# Substitutions in a minibinder against a Kangiellaceae glutathione transferase

Target, a glutathione transferase from Kangiellaceae: MSALEQPILVSHKLCPFVQRSVITLLHKKIDFTIEYISLERKPDWFVEISPLGKVPLLRIKDTVLFESAVINEYLDETHGEPMLPKDPLEKAEHRSWIEFSSSINNIQFQLTQARREETFSKIEEDLNKKLAHLEKRIGDKGFFNGKEFSLVDSSFAPFLMRSKILAENTGVDTVSDYKKLQKWRENLLSLPEVKKSVVKDFEDLYMESIYERGGYLADQ

Starting binder: MTLREVYNRMSPEDQRDFEKLVAYYNEYMGGLDISFDEEVPRESLVEFFQKLFMDPDDIERVLR

Folding the sequences together gives this model.
Amino acid sequence: MSALEQPILVSHKLCPFVQRSVITLLHKKIDFTIEYISLERKPDWFVEISPLGKVPLLRIKDTVLFESAVINEYLDETHGEPMLPKDPLEKAEHRSWIEFSSSINNIQFQLTQARREETFSKIEEDLNKKLAHLEKRIGDKGFFNGKEFSLVDSSFAPFLMRSKILAENTGVDTVSDYKKLQKWRENLLSLPEVKKSVVKDFEDLYMESIYERGGYLADQ
Amino acid sequence: MTLREVYNRMSPEDQRDFEKLVAYYNEYMGGLDISFDEEVPRESLVEFFQKLFMDPDDIERVLR
Repeated sequence: MSALEQPILVSHKLCPFVQRSVITLLHKKIDFTIEYISLERKPDWFVEISPLGKVPLLRIKDTVLFESAVINEYLDETHGEPMLPKDPLEKAEHRSWIEFSSSINNIQFQLTQARREETFSKIEEDLNKKLAHLEKRIGDKGFFNGKEFSLVDSSFAPFLMRSKILAENTGVDTVSDYKKLQKWRENLLSLPEVKKSVVKDFEDLYMESIYERGGYLADQ
Repeated sequence: MTLREVYNRMSPEDQRDFEKLVAYYNEYMGGLDISFDEEVPRESLVEFFQKLFMDPDDIERVLR
């Protein structure tokens, strides 16, 4: 097929929700094009086709899909072996944890924005409550639900990648109290589809944005 | 009220800080939940600034 028939993922380099879809595309071995846009000065064509004005957005033929979870389920239903369970109850539980991971990404953003120690500590406390639930749920056989990589794994990988970058650059490791989460992070970050899910200079770009903010975390 | 009206009333220092915060939020969250010229209740702006994790004193100051 020509490049014009490939899916086009409309992207921003730092967005964890776009990264979820890149991981899924790479894991499924789907040929695709990434188109990076400015979200500050959105192109006219993006404004025309995007109902919410947000990334990720997947252009496939004459259809536009948005929301990373929706995009990823479409890719899962149409390519390769299923990454979600077939049993409806198990699938619903995985979807719940995918939504949970979206909340975790938002809290991680909040940590990087807090200017004061008191605010940072409150956010950290909220994160710890949620990570304790995640630690209790995850399996001990390599990935979220066993030996097989799932859409829950692709959904959490962006958070876990950033948690390691923050730990290495600031000394703050948000999963340091959670042995299963630490092992899970190690497993996910060893995967080629996770390593290749970001641009070559991602760590520098991510940390630059945090240092420009000048918040509490940046001073650590 | 609109986010643009609030922005235009900020001090130059608050405008610069807010612009950096919004730029990073866009990059991380994939876009804003509110447009600059959309009329929204004050409560929606408070929630938006809280999602950006502006300090409570800063939120009160910019919404005055």

All structures and binding effects here are computed rather than measured, with each outcome reflecting how a structure prediction model rates the interface.

## G30F

What happens when binder loop residue G30 becomes phenylalanine?

Prediction: G30F is predicted to bind more weakly than the start, which remains the working design. G30 forms a backbone hydrogen bond with target V55, whereas the variant cannot be placed reliably. Such a close backbone approach probably leaves little room for a ring.

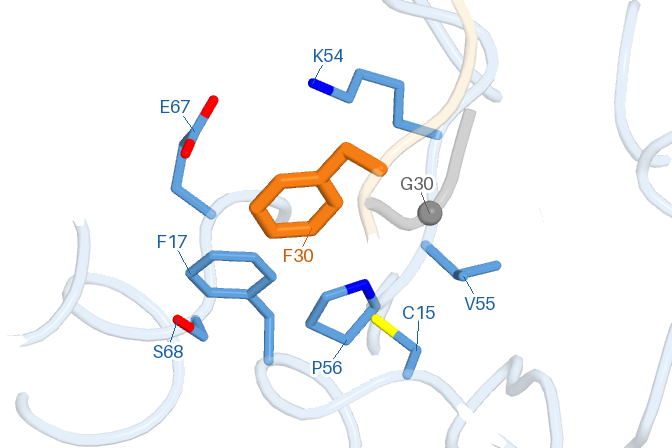
G30F overlaid on the earlier pose near target F17 and V55, with the old side chain gray, the new one orange and target residues blue. These views use one predicted model apiece and draw its polar contacts as dashes; the text counts only contacts that most of the models share.

## Y28N

How does a small amide compare with tyrosine in binder helix 2?

Prediction: Y28N leaves predicted affinity about the same and is not kept. Y28 touches target P16, N105, F109, R162 and Y206, and hydrogen-bonds to Q108 and the N105 backbone. Asparagine retains only F109, and binder D33 and D55 lose their salt bridges. The contacts do not explain this tolerance.

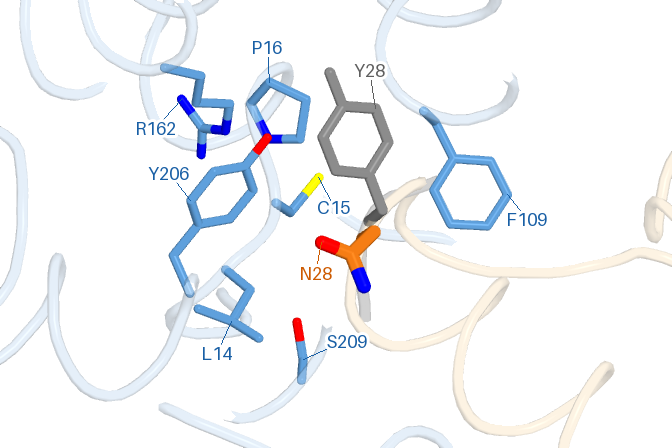
Y28N among target P16, F109, R162 and Y206.

## N26Q

Does lengthening the amide at helix 2 position 26 matter?

Prediction: N26Q is predicted to bind more tightly and enters the working design. Both amides rest against target L39. Elsewhere, binder F53 gains target A114 while binder Y28 loses target R162, leaving no clear cause for the improvement.

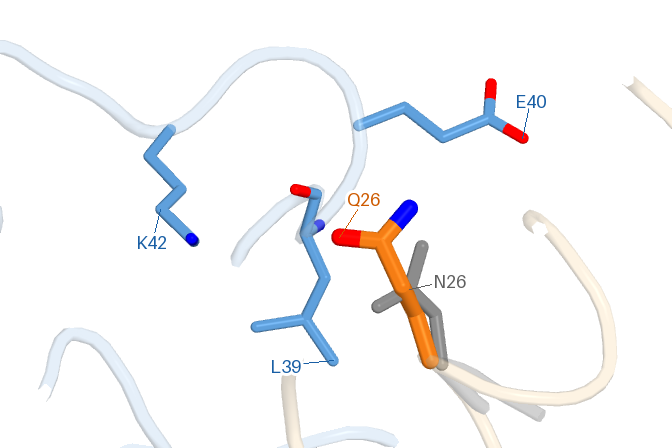
N26Q beside target L39, E40 and K42.

## A23H and G30I

What follows from larger residues in helix 2 and the next loop?

Prediction: With A23H and G30I, predicted affinity is far lower, and neither is kept. Beforehand, A23 touches target E40 and G30 bonds to the target V55 backbone; afterward, no dependable pose emerges. Crowding at position 30 would fit G30F, but histidine may contribute.

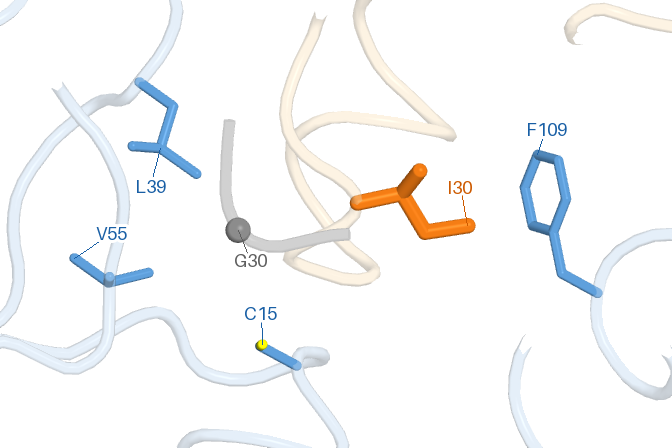
G30I overlaid on the earlier pose near target C15, L39 and V55.

## E27S

What if helix 2 carries serine in place of E27?

Prediction: E27S lowers predicted affinity, so glutamate stays. Serine preserves the contact with target L14 and the backbone bond to target C15, and removes a like-charge pairing with target E40. However, it no longer reaches target H12, which may outweigh both that relief and new hydrogen bonds from binder Y24 and Y28.

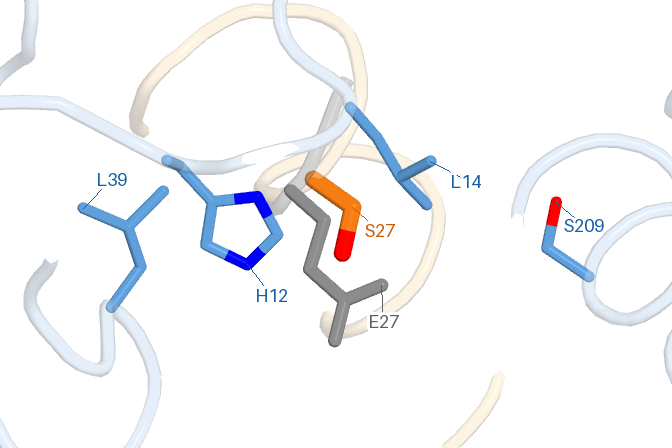
E27S near target H12, L14 and L39.

## Q26M

How does nonpolar methionine fare at binder position 26?

Prediction: Q26M is predicted to bind about as tightly, and glutamine stays. Methionine keeps the contact with target L39 and adds target E40. Since these similarly long residues perform alike, reach may matter more than the amide.

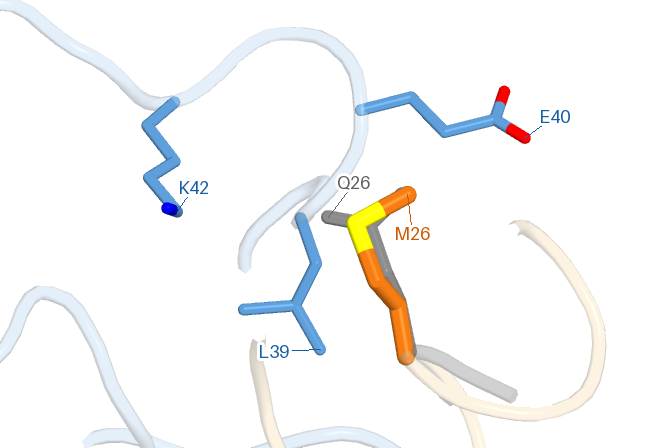
Q26M beside target L39, E40 and K42.

## E27I and G31D

What comes of removing an acid from helix 2 and adding one to the following loop?

Prediction: The E27I and G31D variant is predicted to bind more weakly and is set aside. I27 touches target H12, C15 and L39, but lacks glutamate's L14 contact and backbone bond to C15. Position 31 only grazes the target either way. Binder G30 also loses its bond to target V55, so disturbed backbone pairing is a plausible cause, attributable to neither substitution alone.

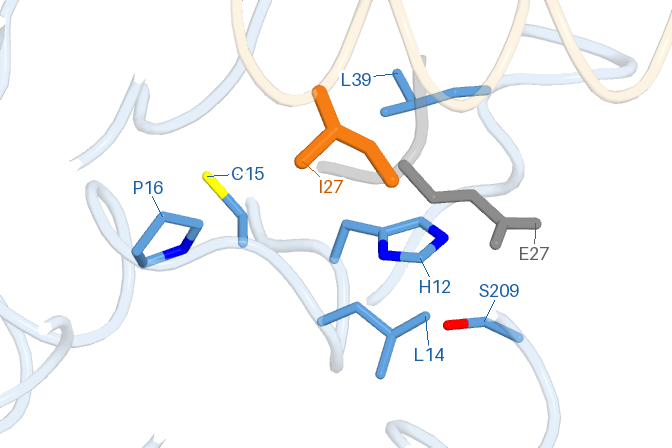
E27I among target H12, L14, C15 and L39.

## P56D

Does aspartate in place of proline in binder helix 4 make a difference?

Prediction: P56D has little effect on predicted affinity and is not adopted. Proline only brushes target R116, and aspartate makes no lasting target contact despite its complementary charge.

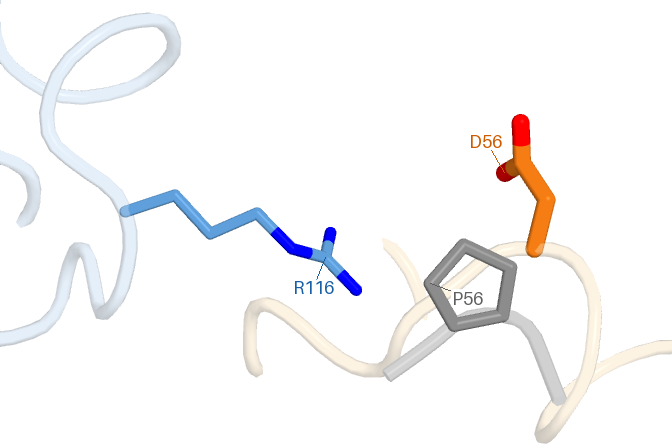
Binder P56D near target R116.

## Y28K and D33Q

What if helix 2 gains a positive charge while the following loop loses a negative one?

Prediction: Together, Y28K and D33Q give far lower predicted affinity and are dropped. In the working design, Y28 lies against target P16, N105 and F109, and D33 forms a salt bridge with target K54. The variant has no trustworthy pose. Placing a charge in largely nonpolar surroundings, removing the bridge, or both could be responsible.

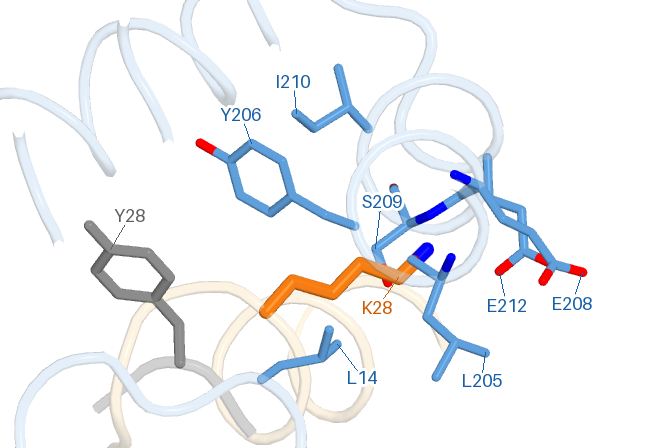
Y28K overlaid on the earlier pose near target L14, Y206 and S209.

## Y28Q

How does uncharged glutamine behave at binder position 28?

Prediction: Predicted affinity is essentially unchanged by Y28Q, and tyrosine stays. Glutamine keeps only the contact with target F109, giving up P16 and the hydrogen bonds to N105 and Q108. As with asparagine, the ring appears dispensable.

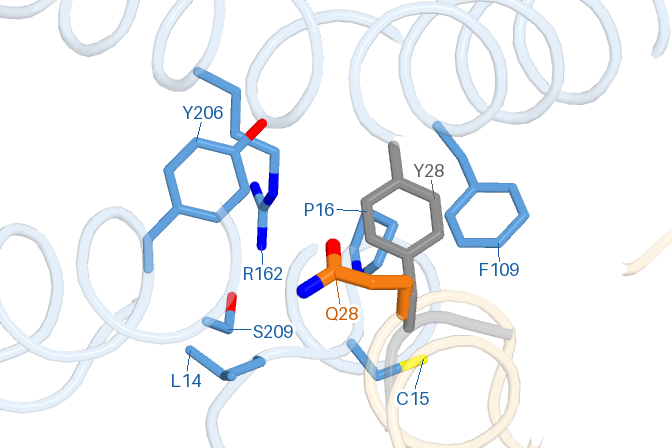
Y28Q among target P16, F109 and Y206.

## V22K and Y24A

What results from adding a lysine and removing a ring in helix 2?

Prediction: V22K with Y24A is predicted to bind more tightly, and both join the working design. V22 has no stable target partner, whereas K22 forms a salt bridge with target E40, which also gains a hydrogen bond from binder Q26. A24 still touches target F109 but gives up tyrosine's contacts with T112, Q113 and S209. Binder E27 loses target L14 and its bond to C15. Charge pairing may help, though neither substitution is tested alone.

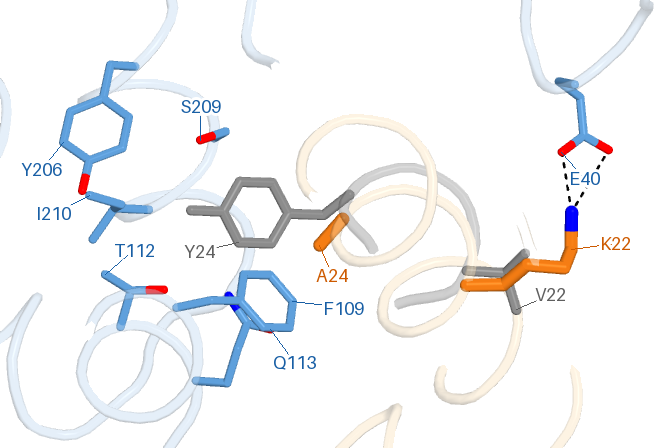
V22K and Y24A with target E40, F109, T112 and Q113.

## G30F and G31E

How does the binder respond when adjacent loop glycines both gain side chains?

Prediction: G30F with G31E is predicted to bind far more weakly, so both glycines remain. G30 normally bonds to target V55 while G31 skims target L39, G53 and K54. The variant's placement is uncertain, as with every G30 replacement so far, suggesting that this loop needs glycine's small size or flexibility.

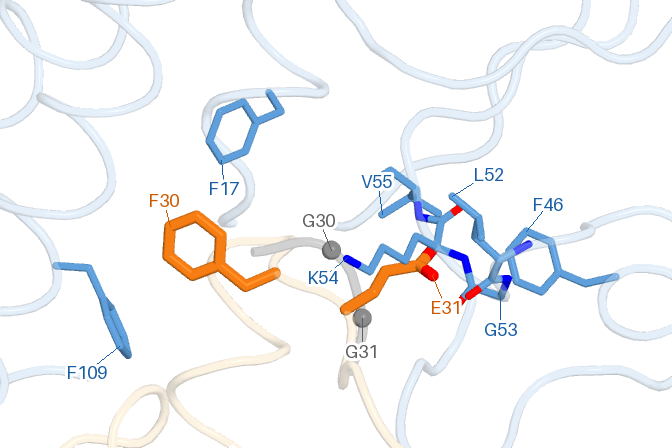
G30F and G31E overlaid on the earlier pose near target F17, K54 and V55.

## Y28F

What does removing the hydroxyl from binder Y28 do?

Prediction: Y28F has lower predicted affinity and is not kept. The ring retains target P16, N105 and F109 and adds F17 and N106, but cannot hydrogen-bond to the N105 backbone. That bond alone is an incomplete explanation, since asparagine and glutamine lose it harmlessly in earlier backgrounds. The site may prefer some uncharged polarity.

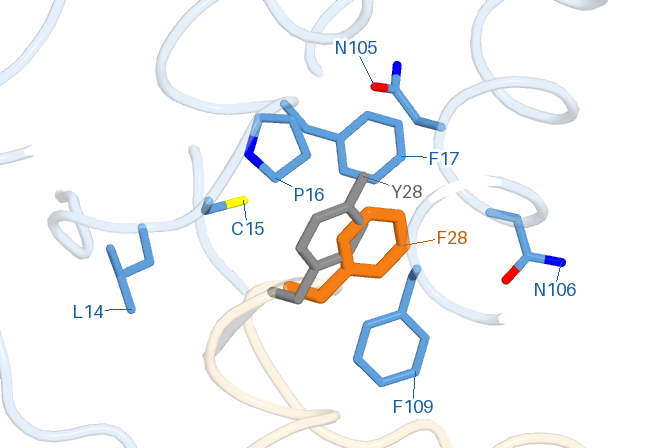
Y28F among target P16, F17, N105, N106 and F109.

## F53G

What happens when binder loop residue F53 loses its side chain?

Prediction: F53G gives far higher predicted affinity and is carried forward. Phenylalanine lies against target Q110, Q113, A114, T119 and I123, while glycine only brushes the first three. Binder L21 now meets target Q113, and binder K51 touches target N106 and bonds to it through its own backbone. Binder K22 and Q26 lose their bonds to target E40. Removing the ring may let the binder settle differently.

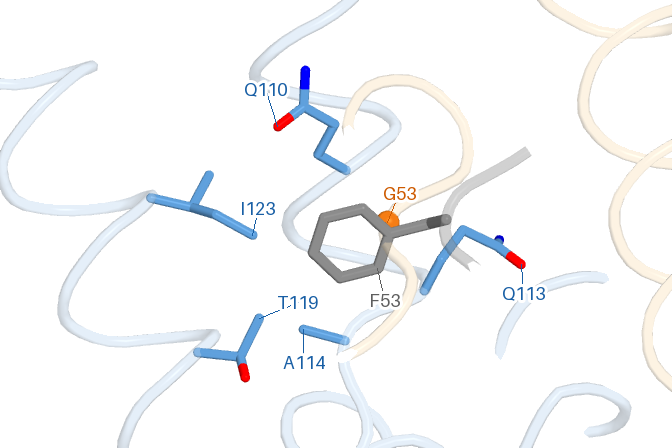
Binder F53G near target Q110, Q113, A114 and T119.

## Q26R and Y28W

How do two bulkier side chains in helix 2 fare?

Prediction: Predicted affinity falls with Q26R and Y28W, and neither is retained. R26 rests against target L39 and E40, which glutamine now scarcely reaches. W28 keeps target F109 and Y206, but trades P16, R162 and the Q108 hydrogen bond for L14, T112 and I210. The larger ring may fit poorly, though its effect cannot be separated from arginine's.

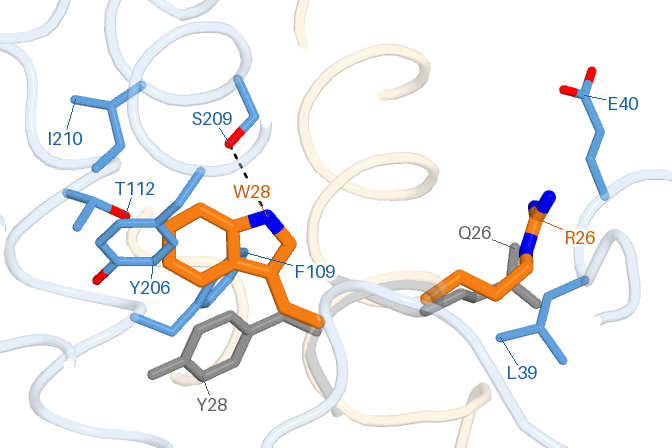
Q26R and Y28W with target L39, E40, F109 and Y206.

## M54A and D55P

What if the loop before binder helix 4 takes alanine and proline?

Prediction: M54A with D55P leaves predicted affinity about level, and the working design stands. Alanine loses methionine's faint contact with target T119, and proline gives up aspartate's hydrogen bonds to target R116 and T119. New bonds from the backbones of binder Q50 and K51 to target Q110 may compensate.

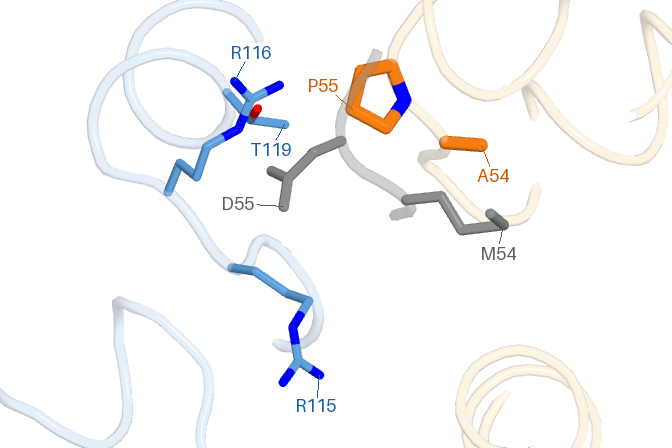
M54A and D55P near target R115, R116 and T119.

## N26Q, V22K, Y24A and F53G together

The best design carries these four substitutions. Its interface is modelled with confidence, and it is predicted to bind far more tightly than the start.

Final binder: MTLREVYNRMSPEDQRDFEKLKAAYQEYMGGLDISFDEEVPRESLVEFFQKLGMDPDDIERVLR

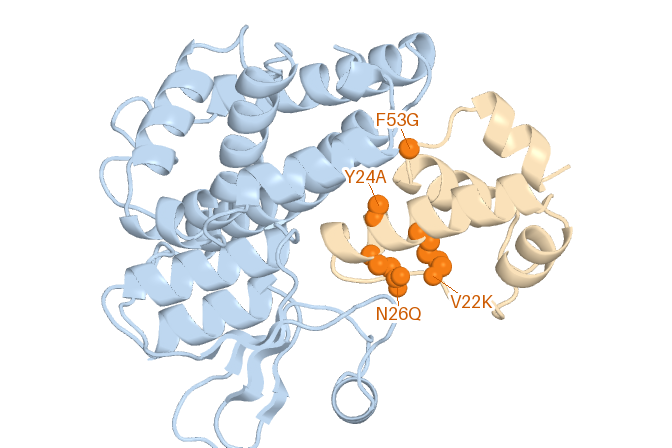
The final complex, with the target pale blue, the binder pale orange and the side chains that differ from the start as orange spheres.

## What does this target want from a binder?

The predictions favor an interface built on helix 2 and its following loop. Binder A24, Y25 and Y28 gather around target F109, while nonpolar L21 meets target Q113 and R213, and M29 meets target F17 and N106. Binder acids D17, D33 and D57 pair with target R115, K54 and R116, respectively, although none is tested alone.

The predictions also favor glycine at binder position 30 for the backbone approach to target V55, glutamate at 27 beside target H12, and glutamine or methionine at 26. Position 28 accepts tyrosine or a neutral amide. Lysine at 22 and alanine at 24 are favored as a pair, and glycine is strongly preferred to phenylalanine at 53.

They argue against bulk at 30, serine at 27 and phenylalanine at 28, and less directly against lysine or tryptophan at 28, which appear only alongside other substitutions. More contacts from one side chain need not mean higher predicted affinity.